Mutating a minibinder against a CGNR zinc finger protein

The binder covers an arginine-rich helix and the loop leading into it on a zinc finger CGNR domain-containing protein from Actinomycetes. All structures and binding outcomes here are computed from models of the complex, not measured.

Target sequence: MQLTFTDYTFGASVATALVLTAPEVLVATGDALTDGESLHAFLTEHGIARGDRPATGTDLDEVRALRTRVRDVVAAPNEEAIVDGANQLLRVAHTVPFLGRHDGTWMWHLETAPESTLADDLAVVIGTGLLATVASLGPNRFRSCESPSCNGIFVDTSRAGRRRFCMPQVCGNRVNVANFRARRRREQQDRPGSGPTDAG

Starting binder: MSELQKFLAENPERKDMAEYLYDMIIQYPDDPEDADELMEDPDQMEKILENSLKYFDDEDDREFIERMIEVVESQR

Computed backbone of the complex, before any changes:
Amino acid sequence: MQLTFTDYTFGASVATALVLTAPEVLVATGDALTDGESLHAFLTEHGIARGDRPATGTDLDEVRALRTRVRDVVAAPNEEAIVDGANQLLRVAHTVPFLGRHDGTWMWHLETAPESTLADDLAVVIGTGLLATVASLGPNRFRSCESPSCNGIFVDTSRAGRRRFCMPQVCGNRVNVANFRARRRREQQDRPGSGPTDAG
Amino acid sequence: MSELQKFLAENPERKDMAEYLYDMIIQYPDDPEDADELMEDPDQMEKILENSLKYFDDEDDREFIERMIEVVESQR
């Protein structure tokens, strides 16, 4: 498989998306990767071009195993552990990196062996992205979701670097609603009713 | 100033809901500077507001969110 990219943080976004499919994150709905069709949909949604080749049950099993390994790397306790884990992801297959011109610009191309698995190809994309993120943005971009009880983790590739939630529409919304309710309760408690002794 | 921003300014007693909405908007895009552009996108704002209804049980809160959706829909 040949992989072409201009944004080195792309693999970190794929890493985040992959980890967030896990049943320990998706407690209410379960594992998002249940068969070859759901895996194929995941790849398409996240810009992994493999032509129209269907994902097999073996591909599914191996990608699920990769998902666990990627989670361990993103959740690693320090920069050295993140770098070591990402480097190990890259050692799963022989990779032939090269520069090629595209519209007058040198671009990186990663070519994996013809016999490489889908999981190996993803490991190369993800490992490259995680290393690029550490090198360009730093290890403080590797974070746990700030929503209580959420097991989501993510890599913040945004320019501002202020992402707090693994799934803003779900986890962010839950926290923001809780904050809304807490503000309402404080306003009700602070309502002047009888005088200064109530404020103490 | 979007029609939604005008609507929120016309309903100052619901400052609590305005603060909630701004918290959601600043966390939605990958870059906080894009939050202003998001406020001007009726399709994305409608999706955000419709998703918000799943998390509010209070009838007055839900009714206000529905009014915000109507304002956003009117911007087409």

The binder has 76 residues, so any residue numbered higher belongs to the target. Each mutant is made from, and compared with, the parent sequence, meaning the best design so far.

The first mutant combines D16M, N51R and Y55A. Asp16 lies against Phe180 and forms a salt bridge with Arg184, Asn51 hydrogen bonds to the Gln169 backbone, and Tyr55 rests on Asn173 and Val177. Predicted affinity decreases sharply, and the model finds no reliable binding mode. Losing a salt bridge and an aromatic ring together could explain this, though the effects cannot be separated.

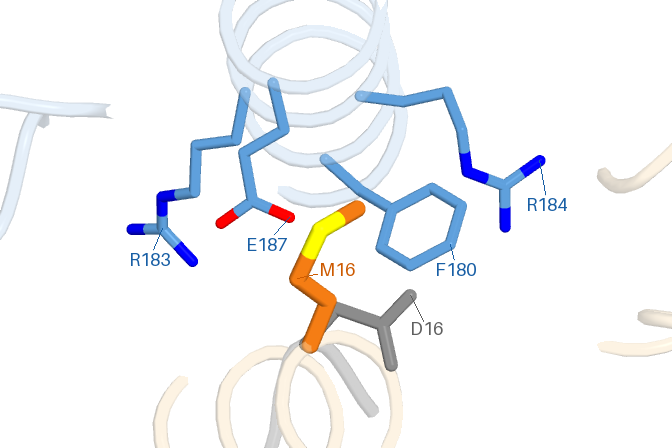
D16M beside Phe180 and Arg184, with the old side chain gray, the new one orange and target residues blue. Only one of the repeated predictions is pictured each time, with dashes for its possible hydrogen bonds; only those that persist from model to model count as bonds in the text.

Next come Y28N and D34A, both in a binder loop, where Tyr28 leans on Gln169 and Asp34 grazes Arg159. This is a poorer predicted binder. Asn28 hardly reaches Gln169, Ala34 has no consistent partner, and nearby Asp30 and Asp31 lose contacts with Ser158 and Arg159. The ring at 28 may help seat this loop.

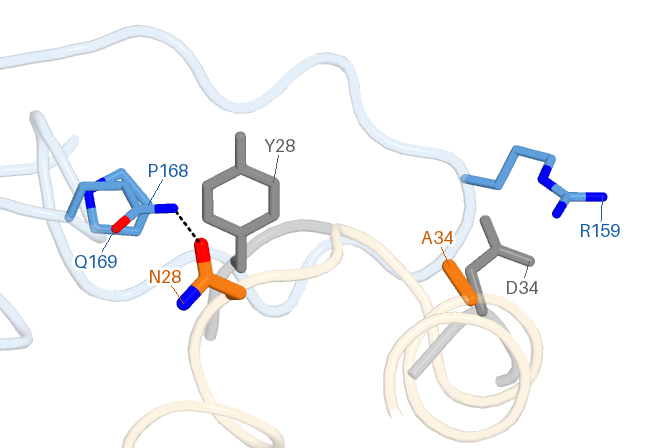
Y28N and D34A with target residues Arg159, Pro168 and Gln169.

D16F, Q27E and P32Y span the interface. Asp16 pairs with Arg184, Gln27 touches Phe165 and hydrogen bonds to Asn176, and Pro32 sits against Ala160. Predicted affinity increases, making this the parent sequence. Phe16 spreads across Phe180, Arg183, Arg184 and Glu187, while Glu27 keeps the glutamine's contacts and adds a salt bridge to Arg164. Tyr32 only brushes the target, and Lys15 gains a salt bridge to Glu187. An acid plausibly suits the target's basic loop, but no single mutation can be credited.

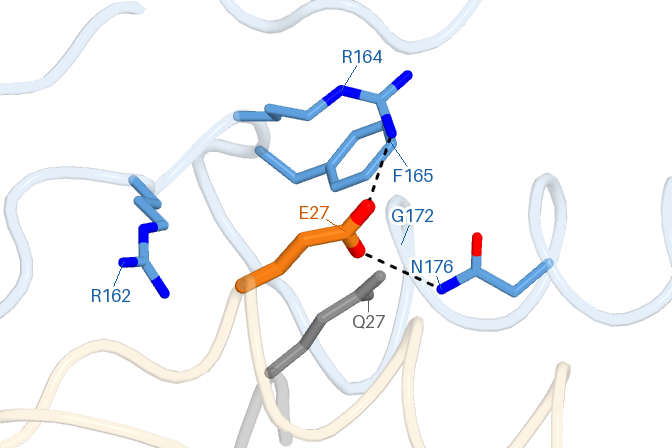
Q27E among Arg162, Arg164, Phe165 and Asn176.

D23Q, P29L and D61V alter two acids and a proline. Asp23 contacts Asn176 and pairs with Arg183, Pro29 touches Arg163 and Pro168, and Asp61, on the binder's last helix, contacts Phe180 and pairs with Arg184. The mutant is far inferior by the score and cannot be placed with confidence. Removing the partners of two neighbouring arginines is a likely cause.

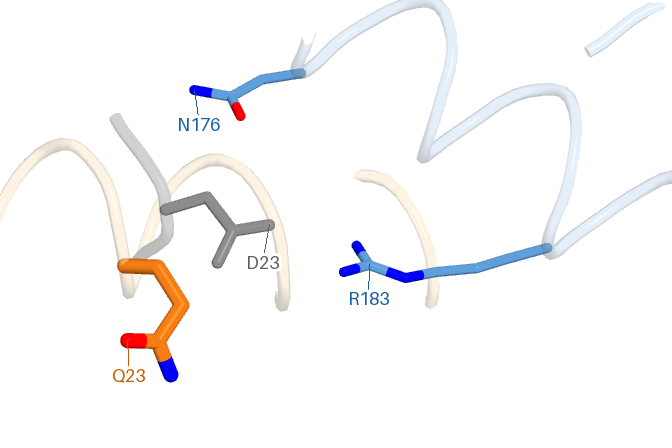
D23Q near Asn176 and Arg183, with the mutant overlaid on the parent's pose.

D23N comes with Y55N. Asp23 bridges to Arg183, while Tyr55, on the fourth helix, covers Asn173 and Val177 and hydrogen bonds to the Gln169 backbone. The result is a large decrease in predicted affinity, with no dependable complex. Asparagine keeps the shape of aspartate without its charge and is much shorter than tyrosine, so either change could be responsible.

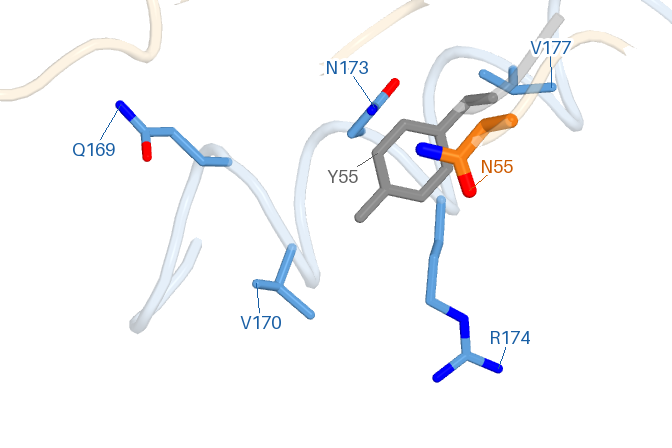
Y55N facing Gln169, Asn173 and Val177.

In M24N, Y32V and F56W, the old Met24 lies on Asn173 and Asn176, Tyr32 skims Arg159 and Ala160, and Phe56 sits against Val177 and Phe180. This is a much poorer predicted binder, and its placement is uncertain. Asparagine may fail to fill the methionine's space, and tryptophan may be too bulky for the hydrophobic patch.

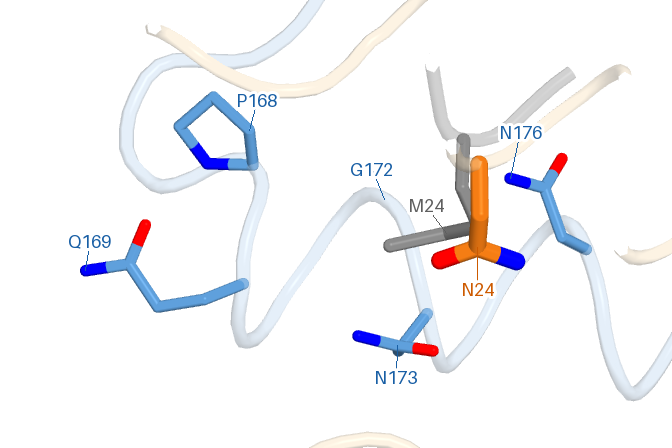
M24N with Gly172, Asn173 and Asn176.

F16E, E19Q and D61E all face the target helix, where Phe16 lies across Phe180 and its neighbours, Glu19 pairs with Arg183 and Asp61 with Arg184. Predicted affinity is essentially unchanged, so the parent sequence stays. Gln19 loses its salt bridge, but Glu16 makes one to the same arginine, despite sitting near Glu187, and Glu61 still pairs with Arg184. One acid may be standing in for another.

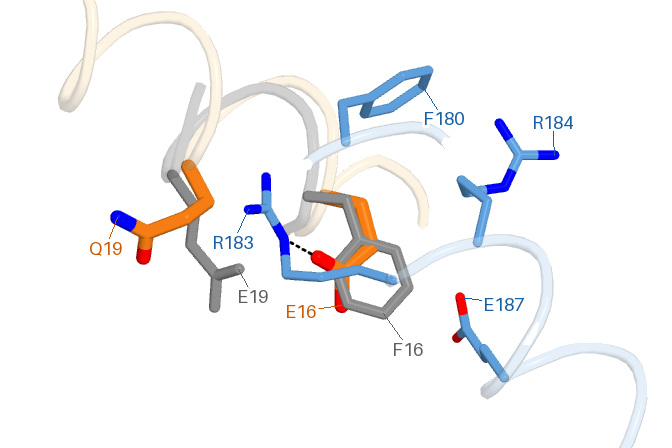
F16E and E19Q beside Phe180, Arg183, Arg184 and Glu187.

F16D, Y32F and N51G replace the broadly packed Phe16, the lightly touching Tyr32, and Asn51 with its hydrogen bonds to Gln169. By the score, the mutant is about level with the parent and is not kept. Asp16 regains its salt bridge to Arg184, while Phe32 and Gly51 make only glancing contact. Neither Phe16 nor Asn51 seems essential here, which points indirectly to Glu27 for the earlier gain.

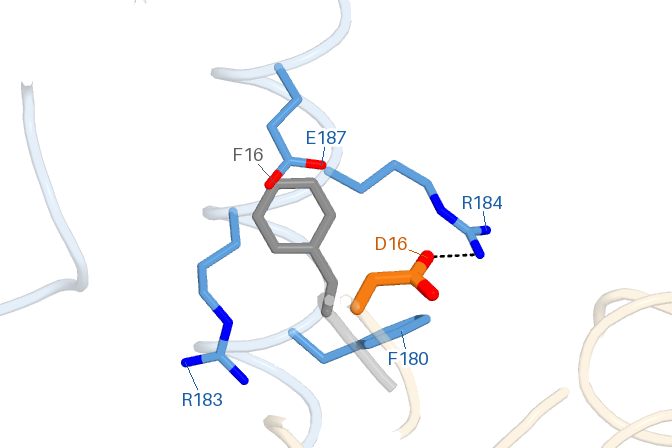
F16D next to Phe180 and Arg184.

M17Y, Y32D and Y55E follow. Met17 touches Phe180, Tyr32 is peripheral, and Tyr55 covers Asn173 and Val177. Predicted affinity decreases steeply, and no trustworthy pose emerges. A carboxylate is probably a poor substitute for a ring next to valine, although tyrosine at 17 could also crowd Phe180.

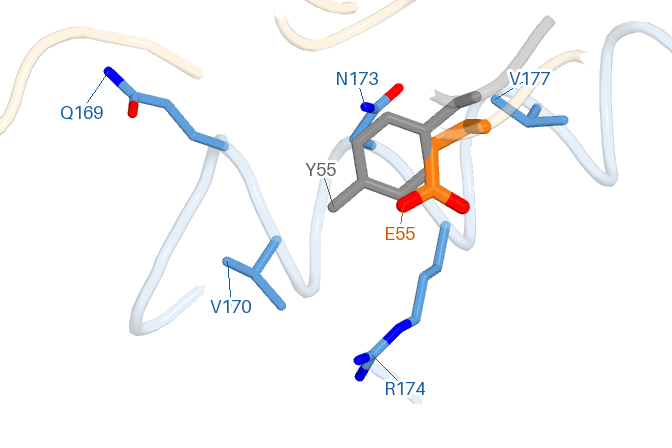
Y55E with Gln169, Asn173 and Val177.

D23A and D58M pair a change to Asp23, the partner of Asn176 and Arg183, with one at a loop residue that has no stable target contact. The mutant is a far poorer predicted binder, without a settled binding mode. Because Asp58 lies outside the contacts, this is stronger evidence that the Asp23 salt bridge matters, though an effect of Met58 on the fold is possible.

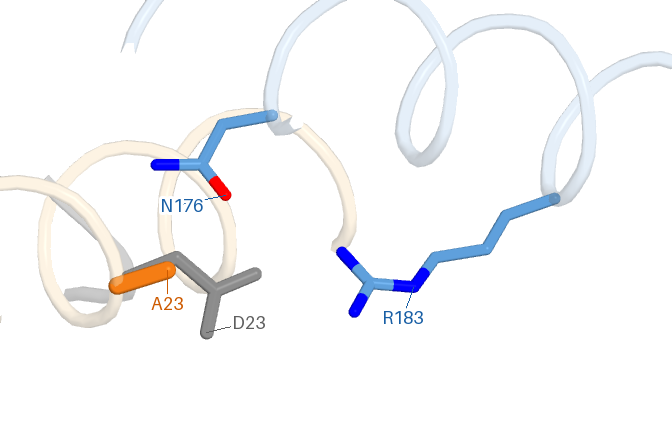
D23A by Asn176 and Arg183, with the mutant superimposed on the parent's pose.

Y28F and D30G return to the binder loop. Tyr28 now just grazes Ser158 and Gln169, and Asp30 shares a backbone hydrogen bond with Arg159. This mutant is superior by the score and becomes the parent sequence. Phe28 settles against Pro168 and Gln169, Gly30 keeps the backbone bond, and Asp31 gains a salt bridge to Arg159, although Glu27 loses contacts with Phe165 and Asn176. A less polar ring may suit the proline, and glycine may let the loop adjust.

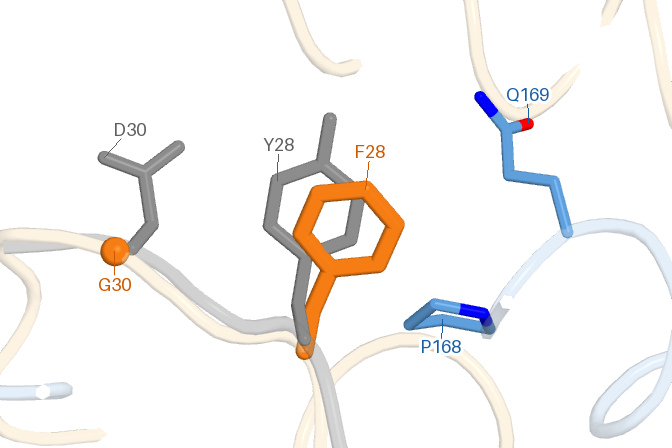
Y28F and D30G with Pro168 and Gln169.

Y20V, D31V and E37Y are tried on that background. Tyr20 hydrogen bonds to Asn173 and lies along Asn176, Val177 and Phe180, while Asp31 and Glu37 both pair with Arg159. There is a large decrease in predicted affinity, and the binder has no well-defined position. Valine can supply neither the reach nor the hydroxyl of this central tyrosine, and the lost acids may add to the cost.

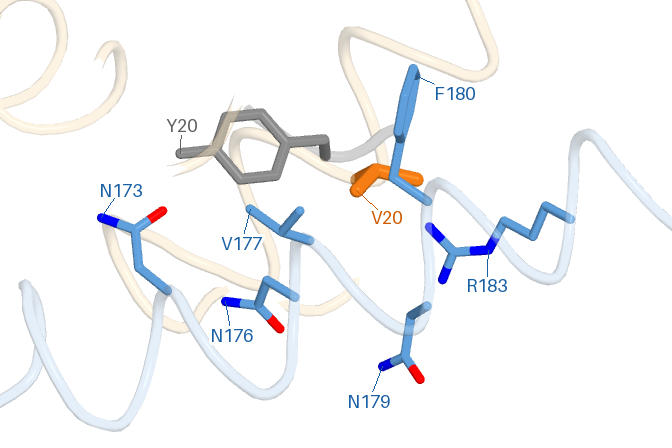
Y20V laid onto the parent's pose, near Asn173, Asn176, Val177 and Phe180.

N51H and Y55S sit a helical turn apart. Both original residues hydrogen bond to Gln169, and Tyr55 also rests on Asn173. The pair is much inferior by the score. His51 keeps the bond to the Gln169 backbone but loses the one to its side chain, and Ser55 hydrogen bonds to Asn173. Since glycine was tolerated at 51, the missing tyrosine ring is the likelier cause.

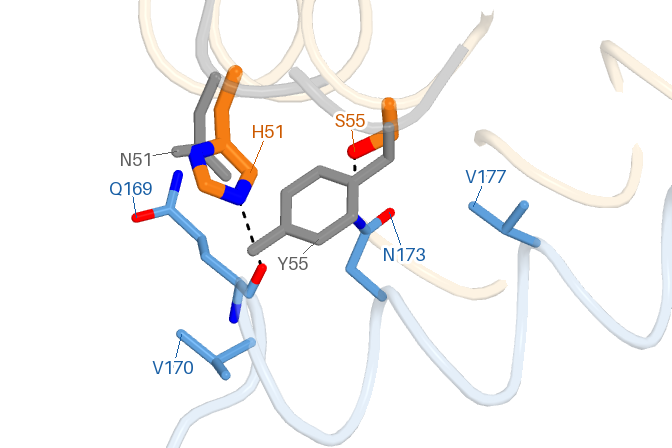
Y55S and N51H opposite Gln169, Asn173 and Val177.

With K15R, E33F and N51S, the contacts in question are Lys15 with Glu187, Glu33 with Arg159 and Arg162, and Asn51 with Gln169. Predicted affinity decreases greatly. Arg15 preserves its salt bridge, and Ser51 hydrogen bonds to Asn173 instead of Gln169. Phe33 touches Arg159 but cannot pair with its charge, which may be the main loss.

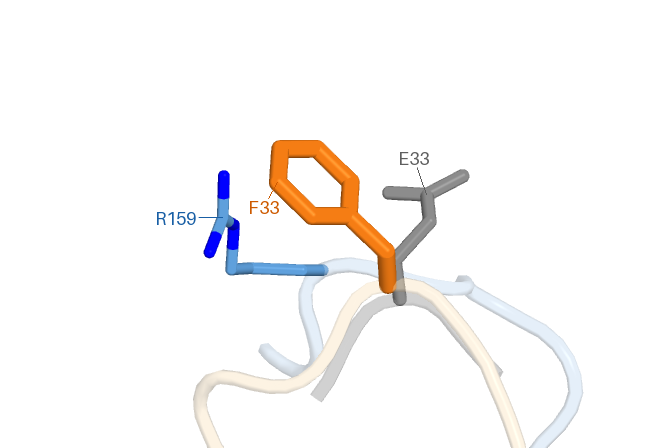
E33F beside Arg159.

N11H, L38V and Q75M change residues in an early loop, the third helix and the last helix, none in regular contact with the target. The mutant is a better predicted binder and takes over as the parent sequence. The new side chains also stay off the target. Elsewhere, Ile26 reaches Arg162 and Glu27 engages Arg163 and the Arg164 backbone, while Glu19 and Pro29 lose some packing. A subtle repositioning is possible, but direct contacts do not explain the gain.

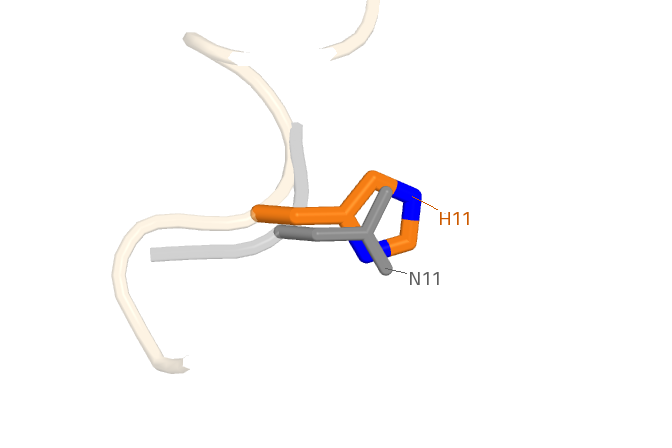
N11H, with no target residue near enough to draw.

F28H and E33S alter Phe28, which rests on Pro168, and Glu33, which lies against Arg159 and forms a salt bridge with it. Predicted affinity decreases. His28 only brushes Ser158, Ser33 scarcely meets Arg159 and Ala160, and Glu27 loses its hydrogen bonds to the target backbone. The loop seems to benefit from a nonpolar ring, an acid, or both.

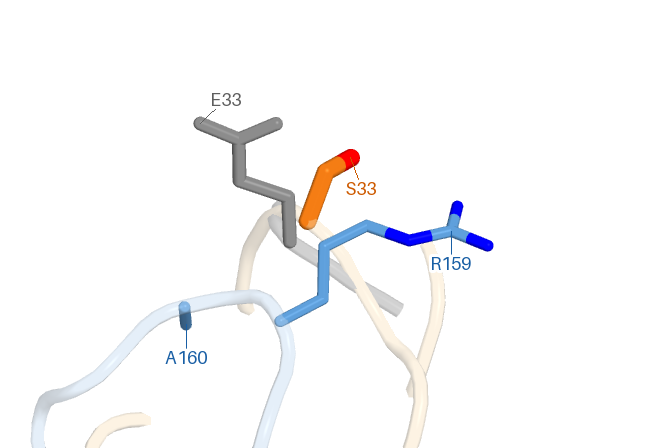
E33S near Arg159 and Ala160.

F16H, M17Q and N51L change two residues that lie on Phe180, along with the asparagine bonded to Gln169. By the score this mutant is far inferior, and the model cannot settle on a complex. Position 16 has accepted polar residues before, so suspicion falls on the loss of hydrophobic Met17 or on leucine in the polar site at 51.

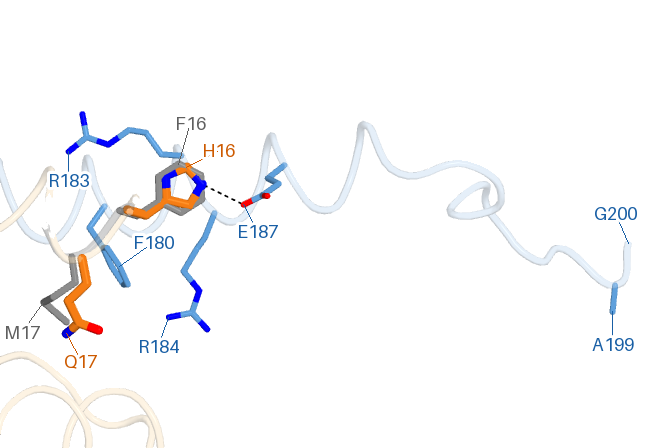
F16H and M17Q around Phe180, Arg183, Arg184 and Glu187.

The best design overall carries N11H, D16F, Q27E, Y28F, D30G, P32Y, L38V and Q75M. It is a far better predicted binder than the start, and its interface is modelled with confidence.

Final sequence: MSELQKFLAEHPERKFMAEYLYDMIIEFPGDYEDADEVMEDPDQMEKILENSLKYFDDEDDREFIERMIEVVESMR

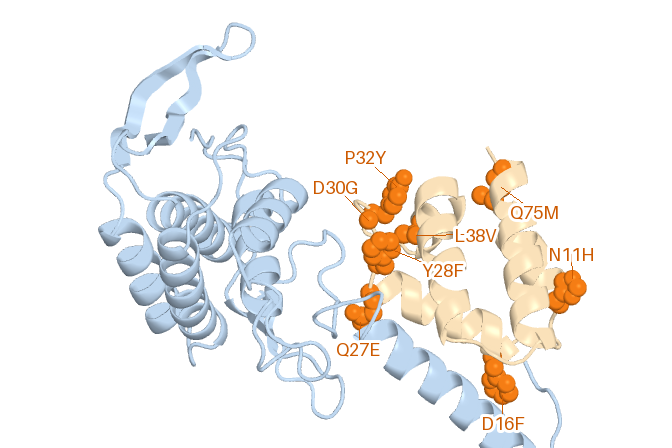
The final complex, with the target pale blue, the binder pale orange and side chains that differ from the start as orange spheres.

Against this target, the predictions favor aromatic and hydrophobic side chains over the helix face formed by Asn173, Asn176, Val177 and Phe180. Met17, Tyr20, Met24, Tyr55 and Phe56 provide that cover, with the tyrosines adding hydrogen bonds. Around it they favor acids matched to arginines: Asp23 for Arg183, aspartate or glutamate at 61 for Arg184, Glu33 for Arg159, and Glu27 beside Arg164. Phenylalanine at 28 appears to suit Pro168, while positions 16 and 51 allow some variation.

The things to avoid are neutralizing Asp23, trading Tyr55 for a smaller residue, putting a polar side chain at 28, and stripping acids from around Arg159. Each accompanies lower predicted affinity whenever it appears, though always alongside other mutations.